The starting design was an 89-residue minibinder against a glyoxalase/bleomycin resistance protein/dioxygenase from Myxococcota.

Target sequence: MAHDFEAAKAWYSKIFGWTAVDQDTKGGPPYVIWTQDGRPVAGLGQMSEEMKASGAPTMWTDYVAVSDVEATAAKAAELGGKVIFPPFQVLDSGSMAAFMDPHGAMFAVWKAGTHFGAGTVNVPNSMSWNELATTDVPGARKFYGELFGWTYSEQDMGQFVYTSIAAGRRSNGGIVPMVGEQWQGIPPHWMTYFSVADVDATAKAIEEAGGKICVPAIDIPQVGRFAVVNDAQGATFTIITMLEVRLFVD

Starting design: GVKFTMDIRFKDNRLSLKATIEPDGGPVDPADVEFLQKLTAGFQNAVDVMNKKNEEEGMTDDDAQEINLWLAWVTVNNAAAYGQRKALQ

The predicted pose of the binder on its target:
């Protein structure tokens, strides 16, 4: 158990060049926060033996910035979520808590501490671009909307329905329904994408480090390029190079 | 493997889709090709639906931009699900 988790930490540090900060989980499963310049960029938790036996991947955890981690945790519990890691202080870097929404998708919240100086600004109830895969889109909209004040736009494109998430005036991600055989056996989860400078070079490095390319390279000229890969232990994730400038109209 | 390109454009007040699946060297998994073909068919349906809405309601350049972004993210999340399921086998 510990060796597999330590091997994962080393592997991801090598591939992405991030710094791992181990967390005191107070006897719970191991957890790491990846940082760049003292700021969290990703979280990696070890799954229980039951979850591993089901074939579920190593879990990636997305963060939502909040002004009050304790209040958020209490409200998440009231709304039908489950507190997985109760609020705790990460030295001077901030505080965090982790949860499971009512449908089993894990997420975390973060409040920056004084370590970032007096000018450190919390952007309450915001999240980097991420996507929730869920079995109950209306339920998820209610839970996260009441918890974080998020608002939504829905586009029904026939076979595909996409719900975008806004926090104030910014679009922060999306929600997709888990409809179709490709989702069979996969629990609700937040999808986190690893942005890389060069998908092809990163995919090559992944293979050289004992990983695998799962899905052929996909190029979407107005959006970017991505590949679906395995780490050296078989955990699946996506690397992507995004065009920051908009999708556009010819 | 294979190389997949999916290009969705808004031009002359219509959305269009051009998708290609090309050998990229090395072994080709027929399941990957089947997945990409099904995905392409779904996106052609989505484009057709959105063009009909455009004829009935109109579509701004901003609307088309959002649709292309949303379809791109649908592509990414469906590919991730397929890849995760494939790894379990």
């Amino acid at each position: 158990m510990a060796h597999d988790f330590e091997a994962a930490k080393a592997w991801y540090s090598k591939i992405f060049g991030w710094t791992a900060v181990d967390q005191d989980t107070k006897g719970g499963p191991p957890y790491v926060i990846w940082t760049q310049d003292g700021r969290p960029v990703a979280g990696l938790g070890q799954m229980s033996e039951e979850m591993k036996a089901s074939g579920a991947p190593t879990m990636w955890t997305d963060y939502v910035a909040v002004s009050d981690v304790e209040a958020t945790a209490a409200k998440a519990a009231e709304l039908g979520g489950k507190v997985i890691f109760p609020p705790f202080q990460v030295l001077d870097s901030g505080s965090m808590a982790a949860f499971m929404d009512p449908h089993g998708a894990m997420f975390a919240v973060w409040k920056a501490g004084t370590h970032f100086g007096a000018g450190t600004v919390n952007v309450p109830n915001s999240m980097s671009w991420n996507e929730l895969a869920t079995t109950d889109v209306p339920g998820a909209r209610k839970f996260y909307g009441e918890l974080f004040g998020w608002t939504y736009s829905e586009q029904d494109m026939g076979q595909f329905v996409y719900t975008s998430i806004a926090a104030g005036r910014r679009s922060n991600g999306g929600i997709v329904p888990m409809v179709g055989e490709q989702w069979q056996g996969i629990p609700p989860h937040w999808m986190t994408y690893f942005s890389v400078a060069d998908v092809d070079a990163t995919a090559k490095a992944i293979e050289e480090a004992g990983g695998k390319i799962c899905v052929p390279a996909i190029d979407i000229p107005q959006v970017g390029r991505f590949a679906v890969v395995n780490d050296a232990q078989g955990a699946t994730f996506t690397i992507i190079t995004m065009l920051e400038v908009r999708l556009f109209v010819d | 493997g294979v190389k997949f390109t999916m290009d969705i454009r808004f031009k002359d007040n219509r959305l269009s889709l051009k998708a290609t699946i090309e050998p990229d060297g090395g072994p080709v998994d027929p399941a990957d090709v089947e997945f990409l073909q099904k995905l392409t068919a779904g996106f052609q349906n989505a484009v057709d639906v959105m063009n009909k809405k455009n004829e009935e309601e109109g579509m701004t350049d901003d609307d088309a931009q959002e649709i292309n972004l949303w379809l791109a993210w649908v592509t990414v999340n469906n590919a991730a699900a397929y890849g995760q399921r494939k790894a379990l086998q």

The binder's second helix lay across the target's strands, with Trp70, Trp73, Val74 and Val76 among largely aromatic side chains. Its first helix rested on the target loop spanning Met157 to Phe160, and its first strand paired with the backbone of target Asp219. All structures and binding outcomes described here were computed rather than measured. Each variant was ranked against the reference, meaning the best design up to that point.

## Trial 1: F4H

When F4H was introduced into the starting design, predicted binding was greatly weakened. Binder Phe4, in the first strand, had packed against target Ile218 and shared a backbone hydrogen bond with target Asp219. The variant could not be placed reliably, but the more polar histidine may have been a poor partner for isoleucine.

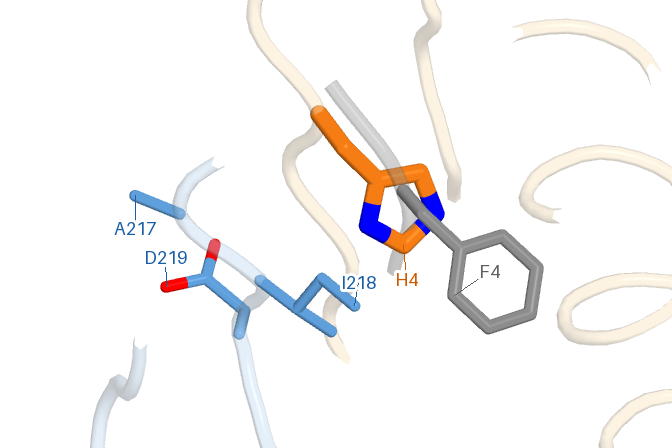
F4H near target Ala217, Ile218 and Asp219, with the old side chain gray, the new one orange and target residues blue. Throughout, dashed lines are the polar contacts of just the one model drawn; the description keeps to bonds found in a majority of the models.

## Trial 2: N77Y

The N77Y variant showed poorer predicted binding. Binder Asn77, in the second helix, had hydrogen-bonded to target Glu131. No dependable bound structure emerged, although tyrosine was plausibly too long to preserve that bond.

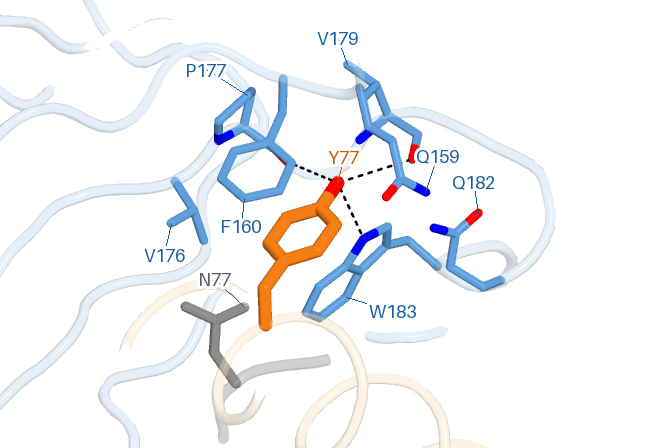
N77Y with target Phe160, Val176, Gln182 and Trp183.

## Trial 3: A64I

Our calculations indicated that A64I strongly disfavored complex formation. Binder Ala64, in the second helix, had no consistent target contact, and the variant's placement was uncertain, so the contacts did not explain the result.

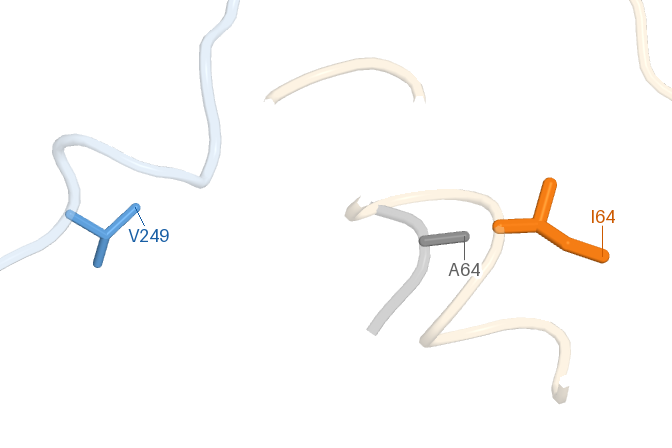
A64I with target Val249.

## Trial 4: F43M

When F43M was introduced, predicted binding improved, and the variant became the reference. Methionine, like phenylalanine, lay against target Phe160 from the first helix. Elsewhere, binder Trp70 exchanged contact with target Ser164 for Met157, and binder Met50 lost target Gln155. A flexible but still nonpolar side chain may have fitted the loop better than a rigid ring.

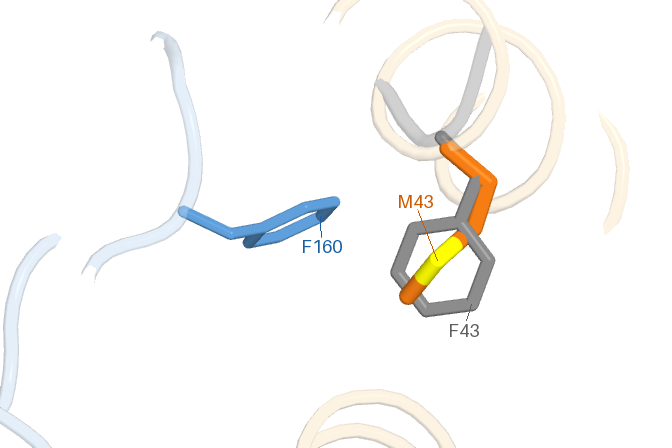
F43M with target Phe160.

## Trial 5: M43E

The M43E variant showed far poorer predicted binding. The change removed the methionine that had met target Phe160, and no reliable complex was obtained. Glutamate is similar in length, which suggested that the penalty came from putting a charge at a nonpolar contact.

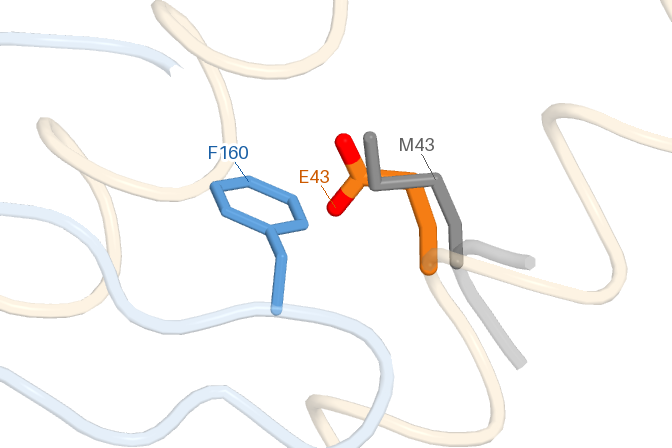
M43E with target Phe160.

## Trial 6: W73R

Our calculations indicated that W73R was roughly neutral toward complex formation, and it was not retained. Binder Trp73, in the second helix, had contacted target Trp129, Glu131, Tyr162 and Tyr193. Arginine kept the Glu131 and Tyr162 contacts and formed a salt bridge with that glutamate, which lost its hydrogen bond to binder Asn77. Binder Trp70 gained a hydrogen bond to target Ser164. The new polar interactions may have offset the losses.

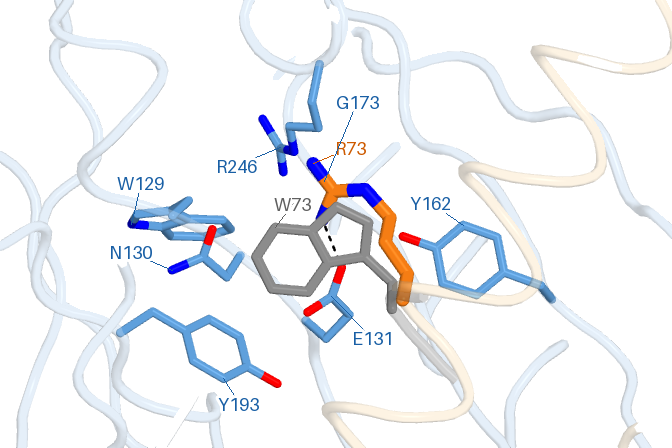
W73R with target Trp129, Glu131, Tyr162 and Tyr193.

## Trial 7: T5H

When T5H was introduced into the reference, modelled binding weakened sharply. Binder Thr5 had rested on target Pro221, whereas histidine found no lasting partner. Binder Arg9, Trp70 and Thr75 also lost contact with target Gln222, Met157 and Phe226, respectively. Threonine, which is branched and suits strands, may have helped keep the first strand seated.

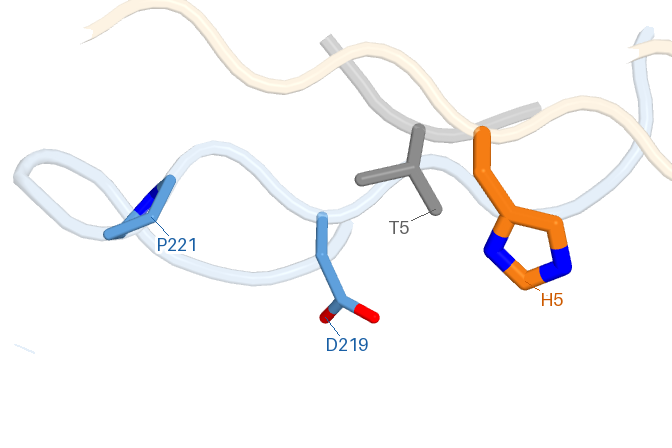
T5H with target Asp219 and Pro221.

## Trial 8: E66K

The E66K variant showed much poorer computed binding. Binder Glu66, in the second helix, had made no persistent target contact, and the variant had no well-defined binding mode. The contacts left the cost of this charge reversal unexplained.

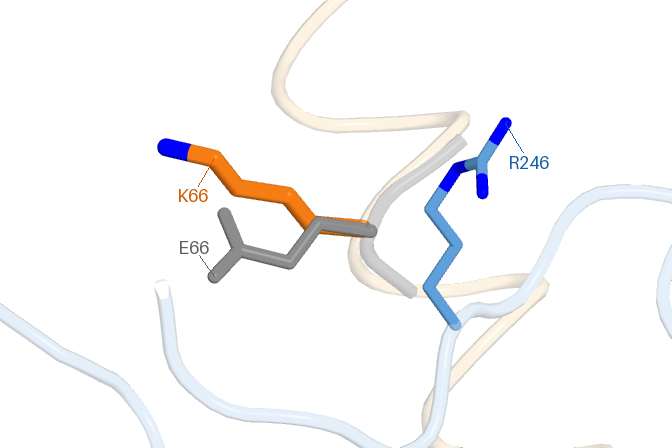
E66K with target Arg246.

## Trial 9: A81Y

Our calculations indicated that A81Y heavily disfavored complex formation. Binder Ala81, in the second helix, had been tucked against target Gln182 and Trp183. The variant could not be positioned with confidence, possibly because a space suited to a methyl group could not accept an aromatic ring.

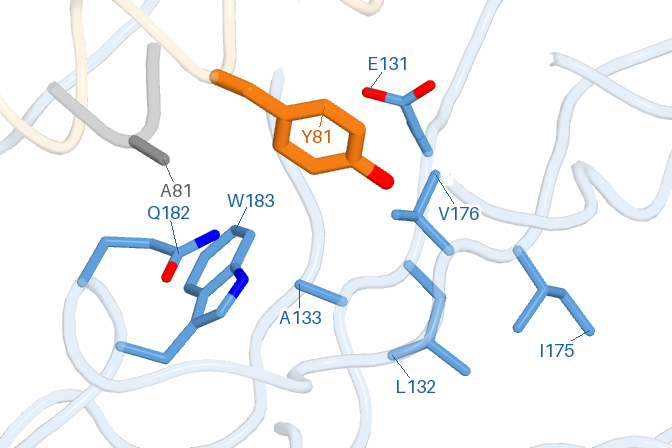
A81Y with target Ala133, Val176, Gln182 and Trp183.

## Trial 10: N68I

When N68I was introduced, predicted binding improved, and the change joined F43M in the reference. Binder Asn68, in the second helix, had only grazed target Ile220, Gln222 and Val223, and isoleucine merely brushed the last of these. Binder Met50 regained target Gln155, while binder Trp70 returned from target Met157 to Ser164. Direct contact explained little, although isoleucine may have better suited the helix or its partly nonpolar surroundings.

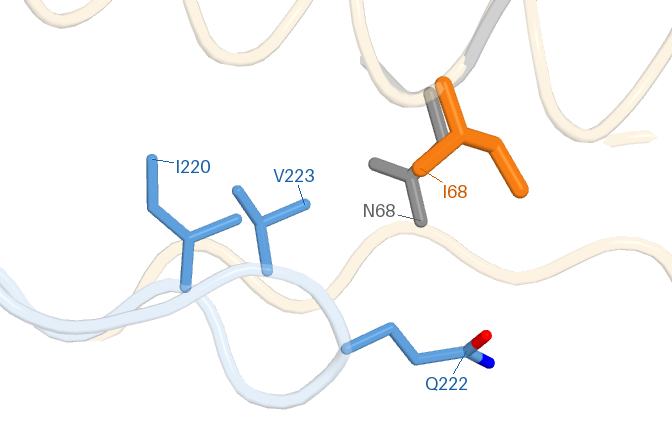
N68I with target Ile220, Gln222 and Val223.

## Trial 11: W73R

The W73R variant of the updated reference showed essentially unchanged predicted binding and was set aside. Arginine gave up tryptophan's contacts with target Tyr193 and Ile240, kept those with Trp129, Glu131 and Tyr162, and again formed a salt bridge to Glu131. Among other shifts, binder Trp70 replaced packing against target Ser164 with a hydrogen bond. Charge pairing again appeared to compensate for reduced packing.

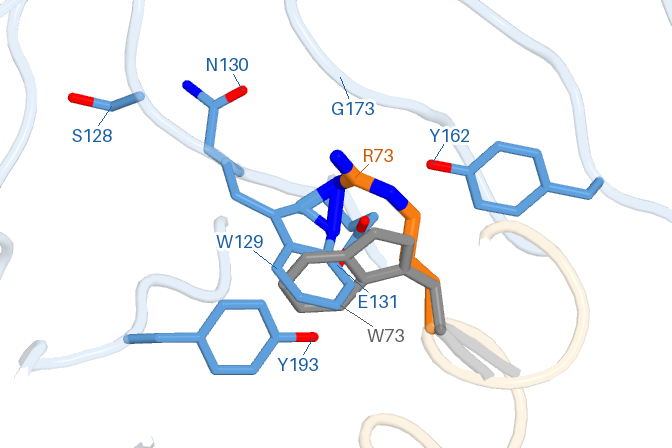
W73R with target Trp129, Glu131, Tyr162 and Tyr193.

## Trial 12: M6N

Our calculations indicated that M6N strongly disfavored complex formation. Binder Met6, in the first strand, had bonded backbone to backbone with target Asp219. Asparagine hydrogen-bonded to that residue's backbone and touched target Pro221, but the main-chain pairing was gone. Also lost were the salt bridge from binder Lys38 to target Glu181 and the bonds from binder Lys53 and Lys86 to the target backbone. Disturbing the strand may therefore have shifted the whole binder.

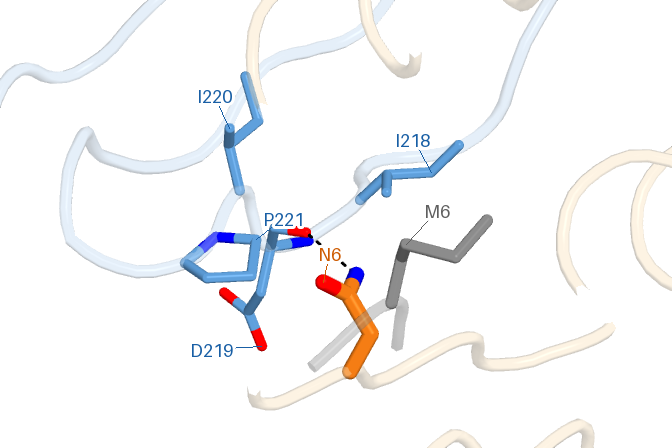
M6N with target Ile218, Asp219, Ile220 and Pro221.

## Trial 13: R85N

When R85N was introduced, modelled binding was left essentially unchanged, and the reference stood. Binder Arg85, late in the second helix, had hydrogen-bonded to the backbone of target Glu181, and asparagine bonded to that of target Gln184 instead. One bond apparently substituted for the other, although binder Met50 and Gln84 lost target Gln155 and His189, respectively.

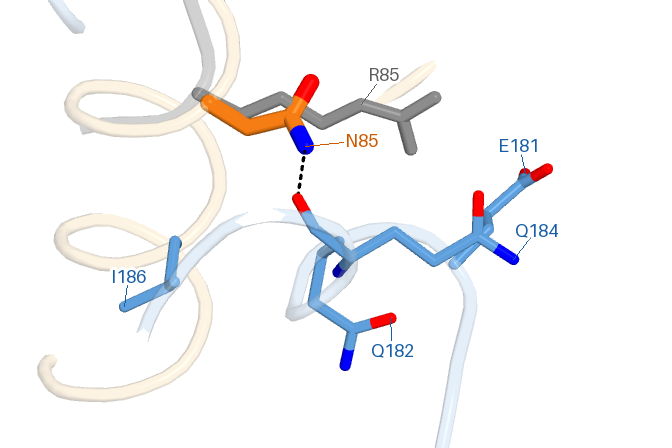
R85N with target Glu181, Gln182, Gln184 and Ile186.

## Trial 14: G42L

The G42L variant showed better predicted binding and became the reference. Binder Gly42, in the first helix, had scarcely reached target Gln159 and Phe160, whereas leucine packed against both. Binder Ala46 also gained target Phe160, and binder Trp70 gained target Trp129 and Met157, although some contacts lapsed, including that of binder Trp73 with target Tyr162. Leucine probably filled a gap beside the loop and may also have steadied the helix.

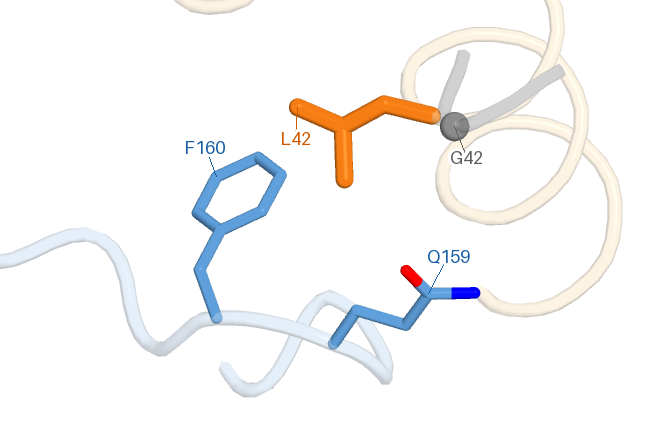
G42L with target Gln159 and Phe160.

## Trial 15: N77Y

Our calculations indicated that N77Y disfavored complex formation in this background too, and it was not kept. Tyrosine lay against target Val176, Trp183 and Met191, but the hydrogen bond to target Glu131 disappeared, and binder Trp73 and Val76 both lost target Met191. The added packing seemingly did not repay the missing bond and the neighbors' lost contacts.

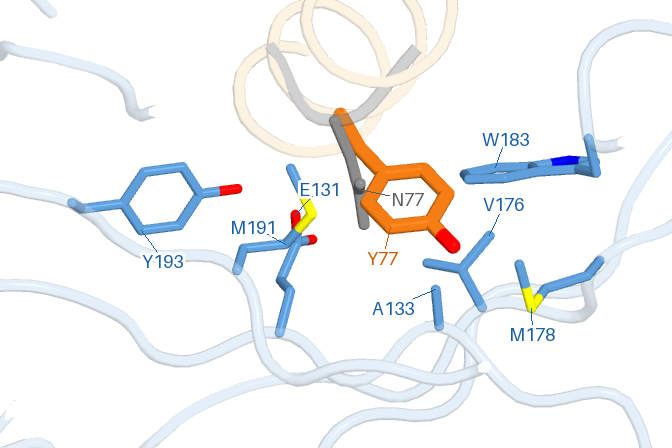
N77Y with target Glu131, Val176, Trp183 and Met191.

## Final design and target preferences

The highest-ranked design carried F43M+N68I+G42L. Its predicted binding was far better than that of the starting design, and its interface was modelled with confidence.

Final design: GVKFTMDIRFKDNRLSLKATIEPDGGPVDPADVEFLQKLTALMQNAVDVMNKKNEEEGMTDDDAQEIILWLAWVTVNNAAAYGQRKALQ

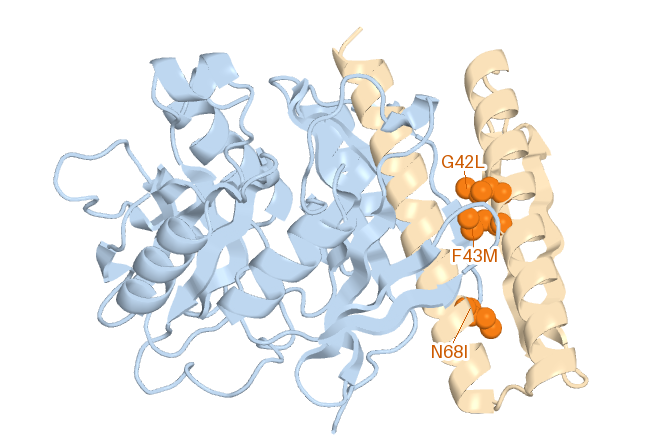
The final complex, with the target pale blue, the binder pale orange and the side chains of binder Leu42, Met43 and Ile68 as orange spheres.

The predictions favored nonpolar side chains where the binder's first helix met the loop around target Phe160, with leucine over glycine at position 42 and methionine over phenylalanine at 43. In the first strand, they favored keeping Phe4, Thr5 and Met6, which provided backbone pairing and packing along target Ile218 to Pro221.

In the binder's second helix, they favored isoleucine over asparagine at 68, a short hydrogen-bonding partner for target Glu131 at 77, and a small side chain at 81. Binder Trp70 made broad contact but was never varied. Position 73 accepted either tryptophan packing or an arginine salt bridge, and position 85 accepted either arginine or asparagine as a partner for the target backbone.

The predictions argued against histidine at binder positions 4 and 5, asparagine at 6, a negative charge at 43, and tyrosine's bulk at 77 and 81. They also disfavored A64I and E66K, so positions without steady target contact could not be assumed free to change.